User: My target is the VCBS domain-containing protein from Aeromonas: DESNPTLTETGTLTVTDVDGADEAKFLAGNGVASTGALGSLSITEGGAWSYNVDNSKVQYLGEGETKVETFTVASVDGTTHTVTITITGVNDAALITGTDTGG

My starting design is an antibody Fv: VH: QVQLVQSGAEVKKPGASVKVSCKASGYTFTDYGMNWMRQAPGQGLEWMGWIRIRYRHPTYADKFQGRVTFTLDTSISTAYMELSRLRSDDTAVYYCARGSGPKTNIVFAKWGQGTLVTVSS VL: DVVMTQSPLSLPVTLGQPASISCRSSQSLLRKNGVNYLHWYLQKPGQSPQLLIYLAIFQAWGVPDRFSGSGSGTDFTLKISRVEAEDVGVYYCMQSIQDPYTFGQGTKLEIK

Backbone model:
Amino acid sequence: DESNPTLTETGTLTVTDVDGADEAKFLAGNGVASTGALGSLSITEGGAWSYNVDNSKVQYLGEGETKVETFTVASVDGTTHTVTITITGVNDAALITGTDTGG
Amino acid sequence: QVQLVQSGAEVKKPGASVKVSCKASGYTFTDYGMNWMRQAPGQGLEWMGWIRIRYRHPTYADKFQGRVTFTLDTSISTAYMELSRLRSDDTAVYYCARGSGPKTNIVFAKWGQGTLVTVSS
Amino acid sequence: DVVMTQSPLSLPVTLGQPASISCRSSQSLLRKNGVNYLHWYLQKPGQSPQLLIYLAIFQAWGVPDRFSGSGSGTDFTLKISRVEAEDVGVYYCMQSIQDPYTFGQGTKLEIK
């Protein structure tokens, strides 16, 4: 589906603080992308993230092919966390999914 | 939108005290600490200390220990910095800045507009 | 106290050209968790400082991609890939690894 120039996916990253949920916040900004990443990811203080990529950059993916991109963000306690984005080709389109692997 | 609005400019004589306010809006006041910095005319930034608001626990830089006091009025989401026994070299713009969490203080993402305090005889 | 030293102190740059600012600390800013407690701020003329880069490499909210940070330990760099008119101001690095938190002396970026 080439009618959408930008593909977007969203989600929420959480972290559990042993002293309570009040330390479960993030430093807002852009995640640090893995080498060769085609898209970008931003995160809010509440952990809501948004991934964006130009559709044209991922049209090379054939049906069922995947490209995996990771993005590192930081929580307010200084620890880092990873959001993993998987882009899957689907007959002239791409499907984007995201998962977190918290630190 | 997060805002920190500071009180207006002050002119003081040596030996006096000044109290600068920093009113927060747009977030839960007790979720973050409050830092205080100053910047003398034409000079760089100097950290004065911070207060963990939720715990009412101030930490002062050694240089200011004994002269600076951080206080709070949580009912109006306001932090205060009072500097006593003012000297001419205390002339500076004073800034409040929100810290990164209730217990931790990594970086300052939001700053007040600054308050000029002039100390002259 | 941790001493933060910036270079250059004055940086005239042509619009559209890259710029690079160095910050060195008297002690390592790297903690065992692998994270450097080094941050970059921009103070535009007449304004309060605004955060650009935190923990050496992370862009703050709303900061354009042309700003990037690098380095580890005691040696850090802020890069602007293509300087724009709105980038004029004084750039400060700051460490938050130990009290008192300290700033570099500033780098004044100007369009020539």

How does it sit?

Expert: All structures and binding outcomes here are computed, and none has been measured. Numbering is sequential along each chain, and residues without a heavy-chain or light-chain label are the target's.

The heavy chain supplies salt bridges to Asp19, Asp22, Lys25 and Glu45. The light chain, through CDR-L2 and the adjoining framework, covers the target loop from Leu27 to Val32 and nearby strands.

User: Light-chain Tyr54 rests against Leu27 and Ala28 and hydrogen-bonds to their backbone, while light-chain Gln59 bonds to Asn30. Would I regret ordering light-chain Tyr54 to Thr with Gln59 to Tyr?

Expert: Probably; predicted binding gets far worse. No reliable pose emerges. Lost hydrogen bonds to the target loop are a plausible cause, but this step cannot separate the substitutions.

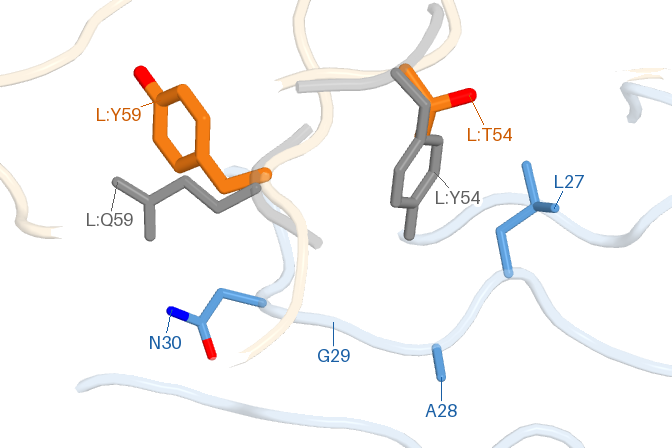
Light-chain Tyr54 to Thr and Gln59 to Tyr beside Leu27 through Asn30, with old side chains gray, new ones orange and target residues blue. Each close-up shows one of several predicted models, with close polar atoms joined by dashes; the text counts only contacts that most of the models share.

User: Heavy-chain Asp31 forms a salt bridge with Lys25, and light-chain Phe58 touches Val32, Thr72 and Val73. Should I worry about heavy-chain Asp31 to Leu with light-chain Phe58 to Tyr?

Expert: Yes, binding is predicted to worsen. The pose is uncertain. Leucine cannot form the salt bridge, and tyrosine brings a hydroxyl to a largely nonpolar patch, so either could be responsible.

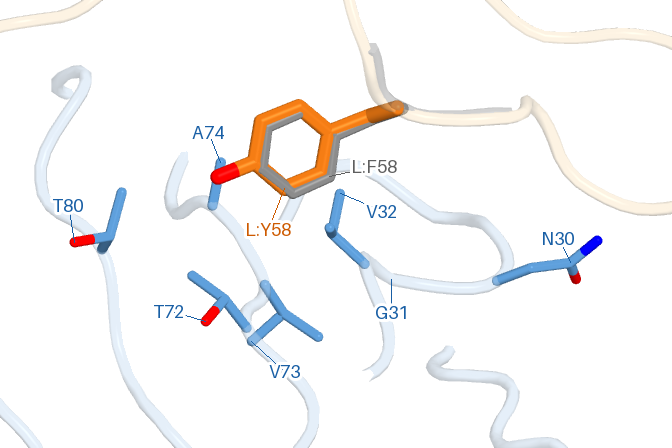
Light-chain Phe58 to Tyr near Val32, Thr72 and Val73.

User: Does binding rise after light-chain Tyr54 to Ile alone, replacing the ring that lies on Leu27 and Ala28?

Expert: No, it is predicted to fall steeply, with no trustworthy pose. Isoleucine is hydrophobic too, which suggests that this site needs tyrosine's flat ring, its hydrogen-bonding hydroxyl, or both.

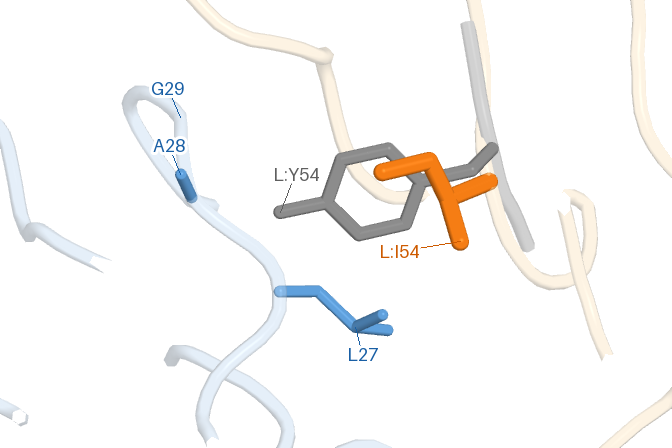
Light-chain Tyr54 to Ile beside Leu27, Ala28 and Gly29.

User: Heavy-chain Pro102, in CDR-H3, leans on Glu23. What would you expect from Pro102 to Gly?

Expert: Expect stronger binding, probably, so this becomes the incumbent, the best design so far. The glycine backbone hydrogen-bonds to Glu23 and to the backbone of Asp22. Heavy-chain Tyr55 also bonds to Asp22, and heavy-chain Asp31 shifts its packing there from Lys25. Glycine has the amide hydrogen and flexibility that proline lacks, which likely lets the loops fit together.

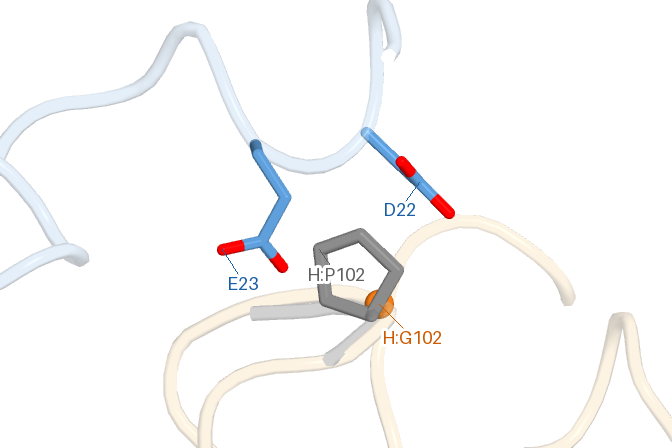
Heavy-chain Pro102 to Gly beside Asp22 and Glu23.

User: Heavy-chain Arg98 pairs with Glu45, and light-chain Tyr54 still holds Leu27 and Ala28. Is heavy-chain Arg98 to Tyr with light-chain Tyr54 to Ile stronger than the incumbent?

Expert: No, it is computed to be far weaker and cannot be placed reliably. The isoleucine was already damaging alone, so the cost of removing the salt bridge is unclear.

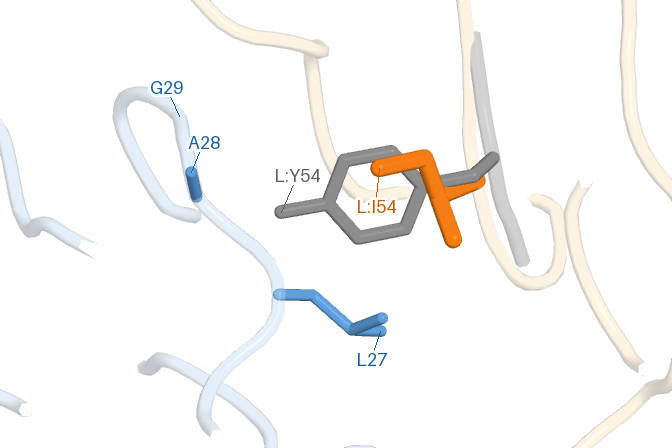
Light-chain Tyr54 to Ile near Leu27, Ala28 and Gly29.

User: Heavy-chain Tyr32 touches Lys25 and hydrogen-bonds to Glu45, while light-chain Val35 grazes Gly78 and Thr80. Would I regret heavy-chain Tyr32 to Thr with light-chain Val35 to Ser?

Expert: No, predicted binding improves, and both carry forward. The threonine has no lasting target contact, but the serine hydrogen-bonds to the Gly78 backbone. Heavy-chain Ser100 gains a bond to the Val76 backbone, and heavy-chain Thr104 and Val107 settle against Asp77 and Leu27, respectively. These gains may outweigh the losses, which include the heavy-chain Tyr55 bond, though neither substitution can be credited alone.

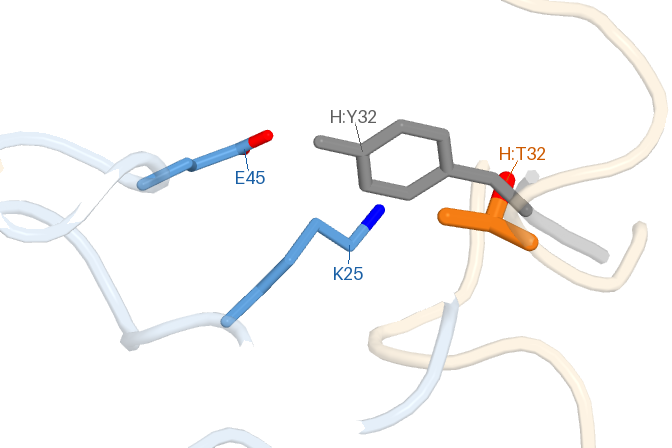
Heavy-chain Tyr32 to Thr near Lys25 and Glu45.

User: Heavy-chain Arg54 forms a salt bridge with Asp22, and light-chain Phe58 covers Val32, Thr72 and Val73. I'm worried that heavy-chain Arg54 to Thr with light-chain Phe58 to Thr might wreck binding. Should I be?

Expert: Yes, it is predicted to worsen greatly. Heavy-chain Thr54 keeps no hold on the target, and light-chain Thr58 rests only on Gly31. Threonine seems too short for either role, though the damage cannot be apportioned.

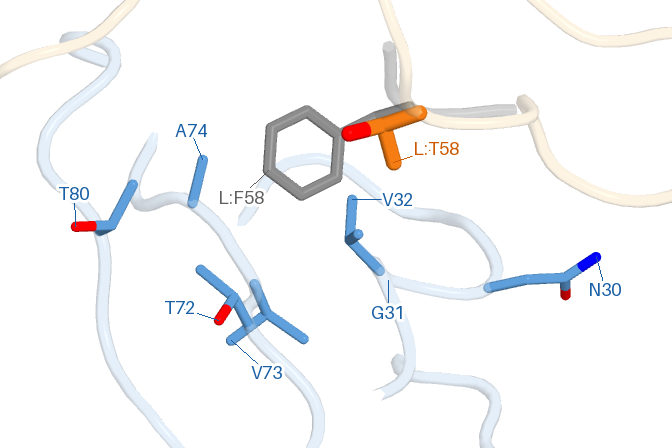
Light-chain Phe58 to Thr near Gly31, Val32, Thr72 and Val73.

User: Light-chain Arg31, in CDR-L1, has no consistent target contact. Determine whether binding rises after Arg31 to Lys.

Expert: No, predicted binding stays about flat, and the incumbent stands. Lysine also stays clear of the target and preserves the charge, which probably explains the tolerance, although heavy-chain Ser100 loses its bond to Val76.

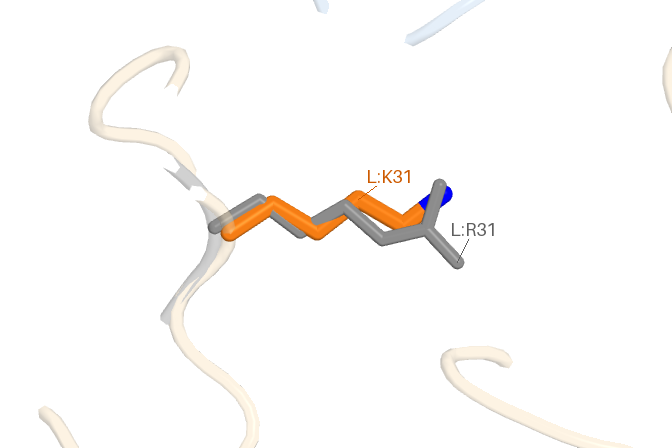
Light-chain Arg31 to Lys, with no target residue close enough to draw.

User: Light-chain Asn33 brushes Asp77 through Thr79, and light-chain Gln59 bonds to Asn30 through both backbone and side chain. What would you expect from light-chain Asn33 to Ser with Gln59 to Phe?

Expert: Expect much weaker binding, likely. The serine remains peripheral, and phenylalanine keeps only the backbone bond to Asn30. Losing glutamine's polar amide is a reasonable suspect, but neither substitution is isolated, and heavy-chain contacts shift too.

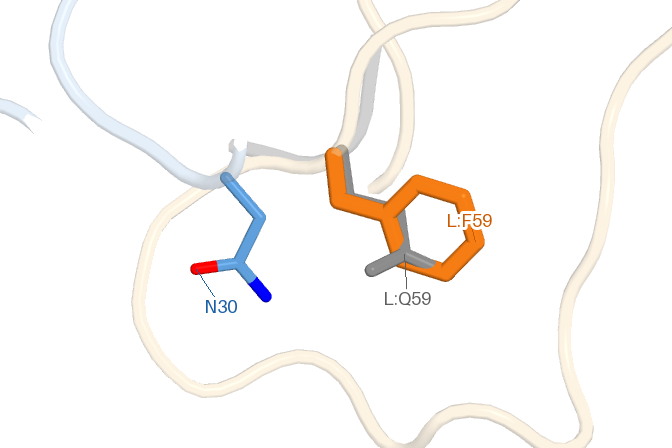
Light-chain Gln59 to Phe beside Asn30.

User: Heavy-chain Gly101 just skims Asp22, Glu23 and Val76. Is the Gly101 to Arg variant stronger than the incumbent?

Expert: No, it is modelled as far weaker. Arginine reaches Ala24 and forms a salt bridge with Glu45, but heavy-chain Asp31 and Arg54 stop packing against Asp22, and heavy-chain Ser100 loses its Val76 bond. The bulk probably displaces neighbors, despite the complementary charge.

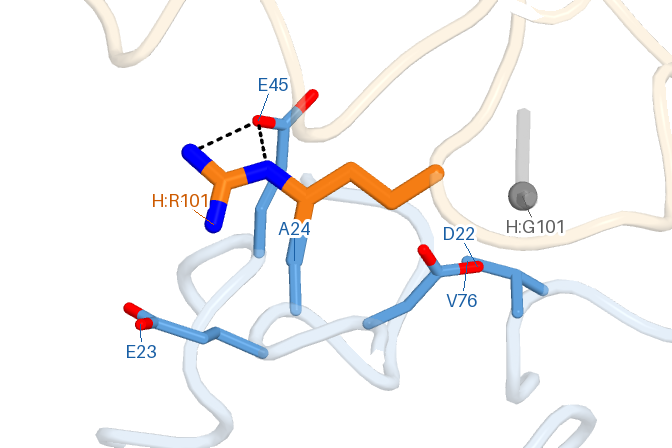
Heavy-chain Gly101 to Arg among Asp22, Glu23, Ala24, Glu45 and Val76.

User: Heavy-chain His57, in CDR-H2, makes no persistent contact with the target. Is His57 to Lys something I'd regret ordering?

Expert: No, it improves predicted binding and joins the incumbent. Lysine makes no persistent contact either. Elsewhere, light-chain Gln59 packs against Asn30, and heavy-chain Lys103 loses its salt bridge with Asp19. The contacts don't explain the gain, though longer-range attraction to this acidic surface might.

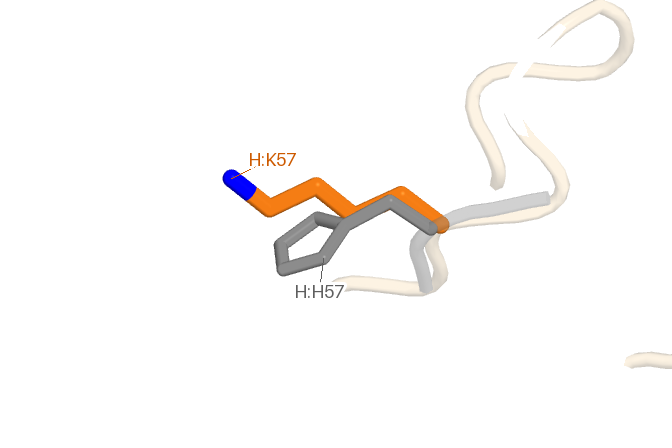
Heavy-chain His57 to Lys, with no target residue near enough to show.

User: Heavy-chain Ser100 hydrogen-bonds to the Val76 backbone. Should I worry about Ser100 to Met?

Expert: Yes, binding is predicted to worsen. Methionine trades that bond for packing against Leu27, Glu45 and Val76. Heavy-chain Arg52 and Lys103 gain salt bridges, but heavy-chain Arg54 loses its own, and heavy-chain Gly102 and Thr104 lose backbone bonds to Glu23. The larger side chain appears to unseat CDR-H3.

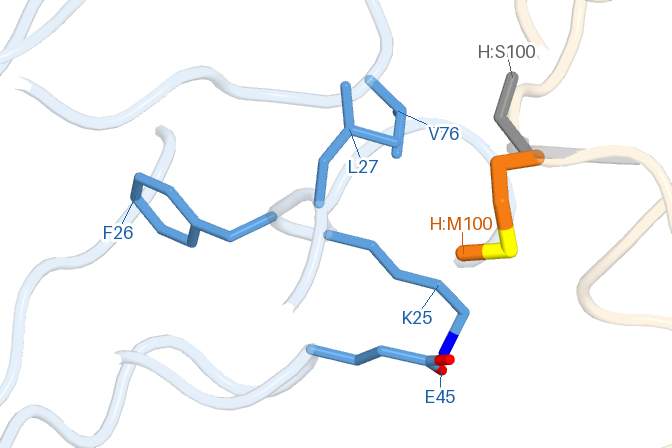
Heavy-chain Ser100 to Met near Leu27, Glu45 and Val76.

User: With that serine bonded to Val76 and heavy-chain Val107 against Leu27, does binding rise after heavy-chain Ser100 to Ile plus Val107 to Ile?

Expert: No, computed binding falls sharply. Both isoleucines touch Leu27, and heavy-chain Ile100 meets Val76 without a hydrogen bond. Heavy-chain Arg54 again loses its salt bridge, and heavy-chain Thr104 its bonds to Glu23. The resemblance to methionine suggests crowding, to which either substitution may contribute.

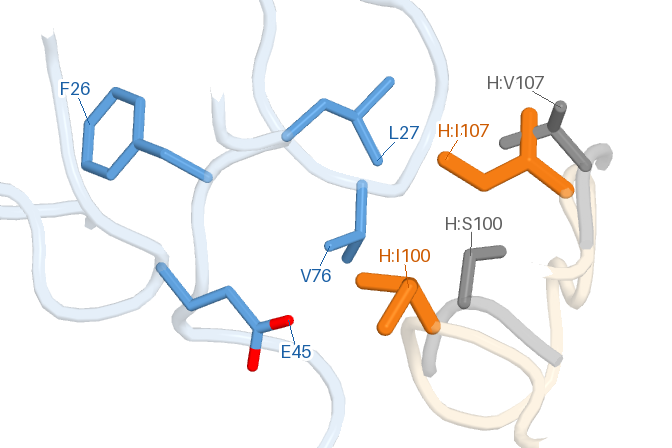
Heavy-chain Ser100 to Ile and Val107 to Ile near Phe26, Leu27, Glu45 and Val76.

User: Heavy-chain Arg98 pairs with Glu45 but lies near the like-charged Lys25, and light-chain Asn33 skirts Asp77 through Thr79. What would you expect from heavy-chain Arg98 to His with light-chain Asn33 to Asp?

Expert: Expect far weaker binding, with no dependable pose to inspect. Histidine, shorter and mostly neutral, probably gives up the salt bridge, while aspartate may repel Asp77.

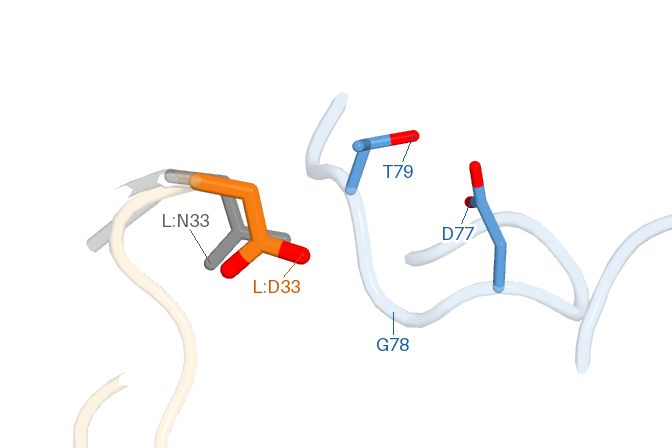
Light-chain Asn33 to Asp, laid onto the earlier design's pose, near Asp77, Gly78 and Thr79.

User: Heavy-chain Gly102 bonds to Asp22 and Glu23, and light-chain Tyr54 to Leu27 and Ala28. Is heavy-chain Gly102 to Tyr with light-chain Tyr54 to Val stronger than the incumbent?

Expert: No, it is predicted to be weaker. The new tyrosine packs against Glu23 and keeps that bond but loses the one to Asp22. Valine retains only packing with Leu27. Lost bonds to the target's backbone at either site could account for the decline.

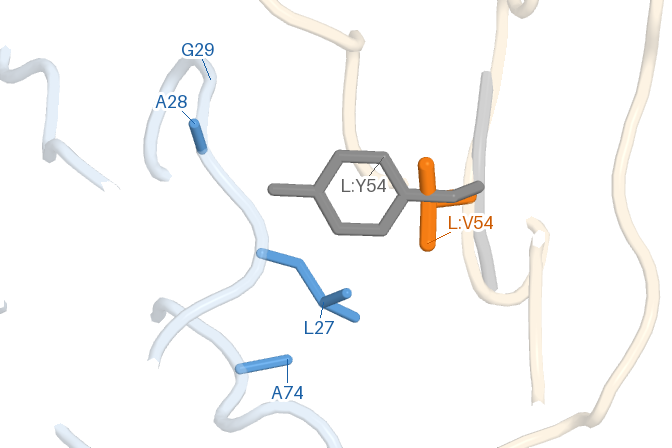
Light-chain Tyr54 to Val near Leu27, Ala28, Gly29 and Ala74.

User: Which design comes out best?

Expert: The one carrying heavy-chain Tyr32 to Thr, His57 to Lys and Pro102 to Gly, plus light-chain Val35 to Ser. It has a confidently modelled interface and is predicted to bind far better than the start.

Its sequence is: VH: QVQLVQSGAEVKKPGASVKVSCKASGYTFTDTGMNWMRQAPGQGLEWMGWIRIRYRKPTYADKFQGRVTFTLDTSISTAYMELSRLRSDDTAVYYCARGSGGKTNIVFAKWGQGTLVTVSS VL: DVVMTQSPLSLPVTLGQPASISCRSSQSLLRKNGSNYLHWYLQKPGQSPQLLIYLAIFQAWGVPDRFSGSGSGTDFTLKISRVEAEDVGVYYCMQSIQDPYTFGQGTKLEIK

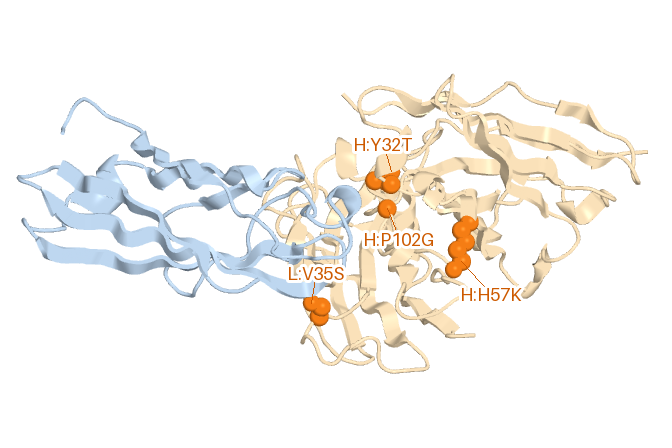
The whole final complex, with the target pale blue, the binder pale orange and side chains that differ from the start as orange spheres.

User: What does this target want from a binder?

Expert: The predictions favor hydrogen bonds to the backbone of its loops. The clearest cases are light-chain Tyr54 against Leu27 and Ala28, and heavy-chain Gly102 against Asp22. Small residues at heavy-chain positions 100 and 101, serine and glycine, seem to keep CDR-H3 seated.

Paired steps give less direct support for a small polar light-chain Ser35 at Gly78, aromatic light-chain Phe58 on the Val32 patch, and the amide of light-chain Gln59 at Asn30. They also point to positive charge facing the acids, with heavy-chain Arg54 at Asp22 and heavy-chain Arg98 at Glu45. Heavy-chain Lys57 is favored even without direct contact. Light-chain Trp61 packs broadly, but no step varies it.

The predictions argue against short branched replacements for light-chain Tyr54 and against bulk at heavy-chain positions 100 and 101, where new contacts come at the expense of existing ones.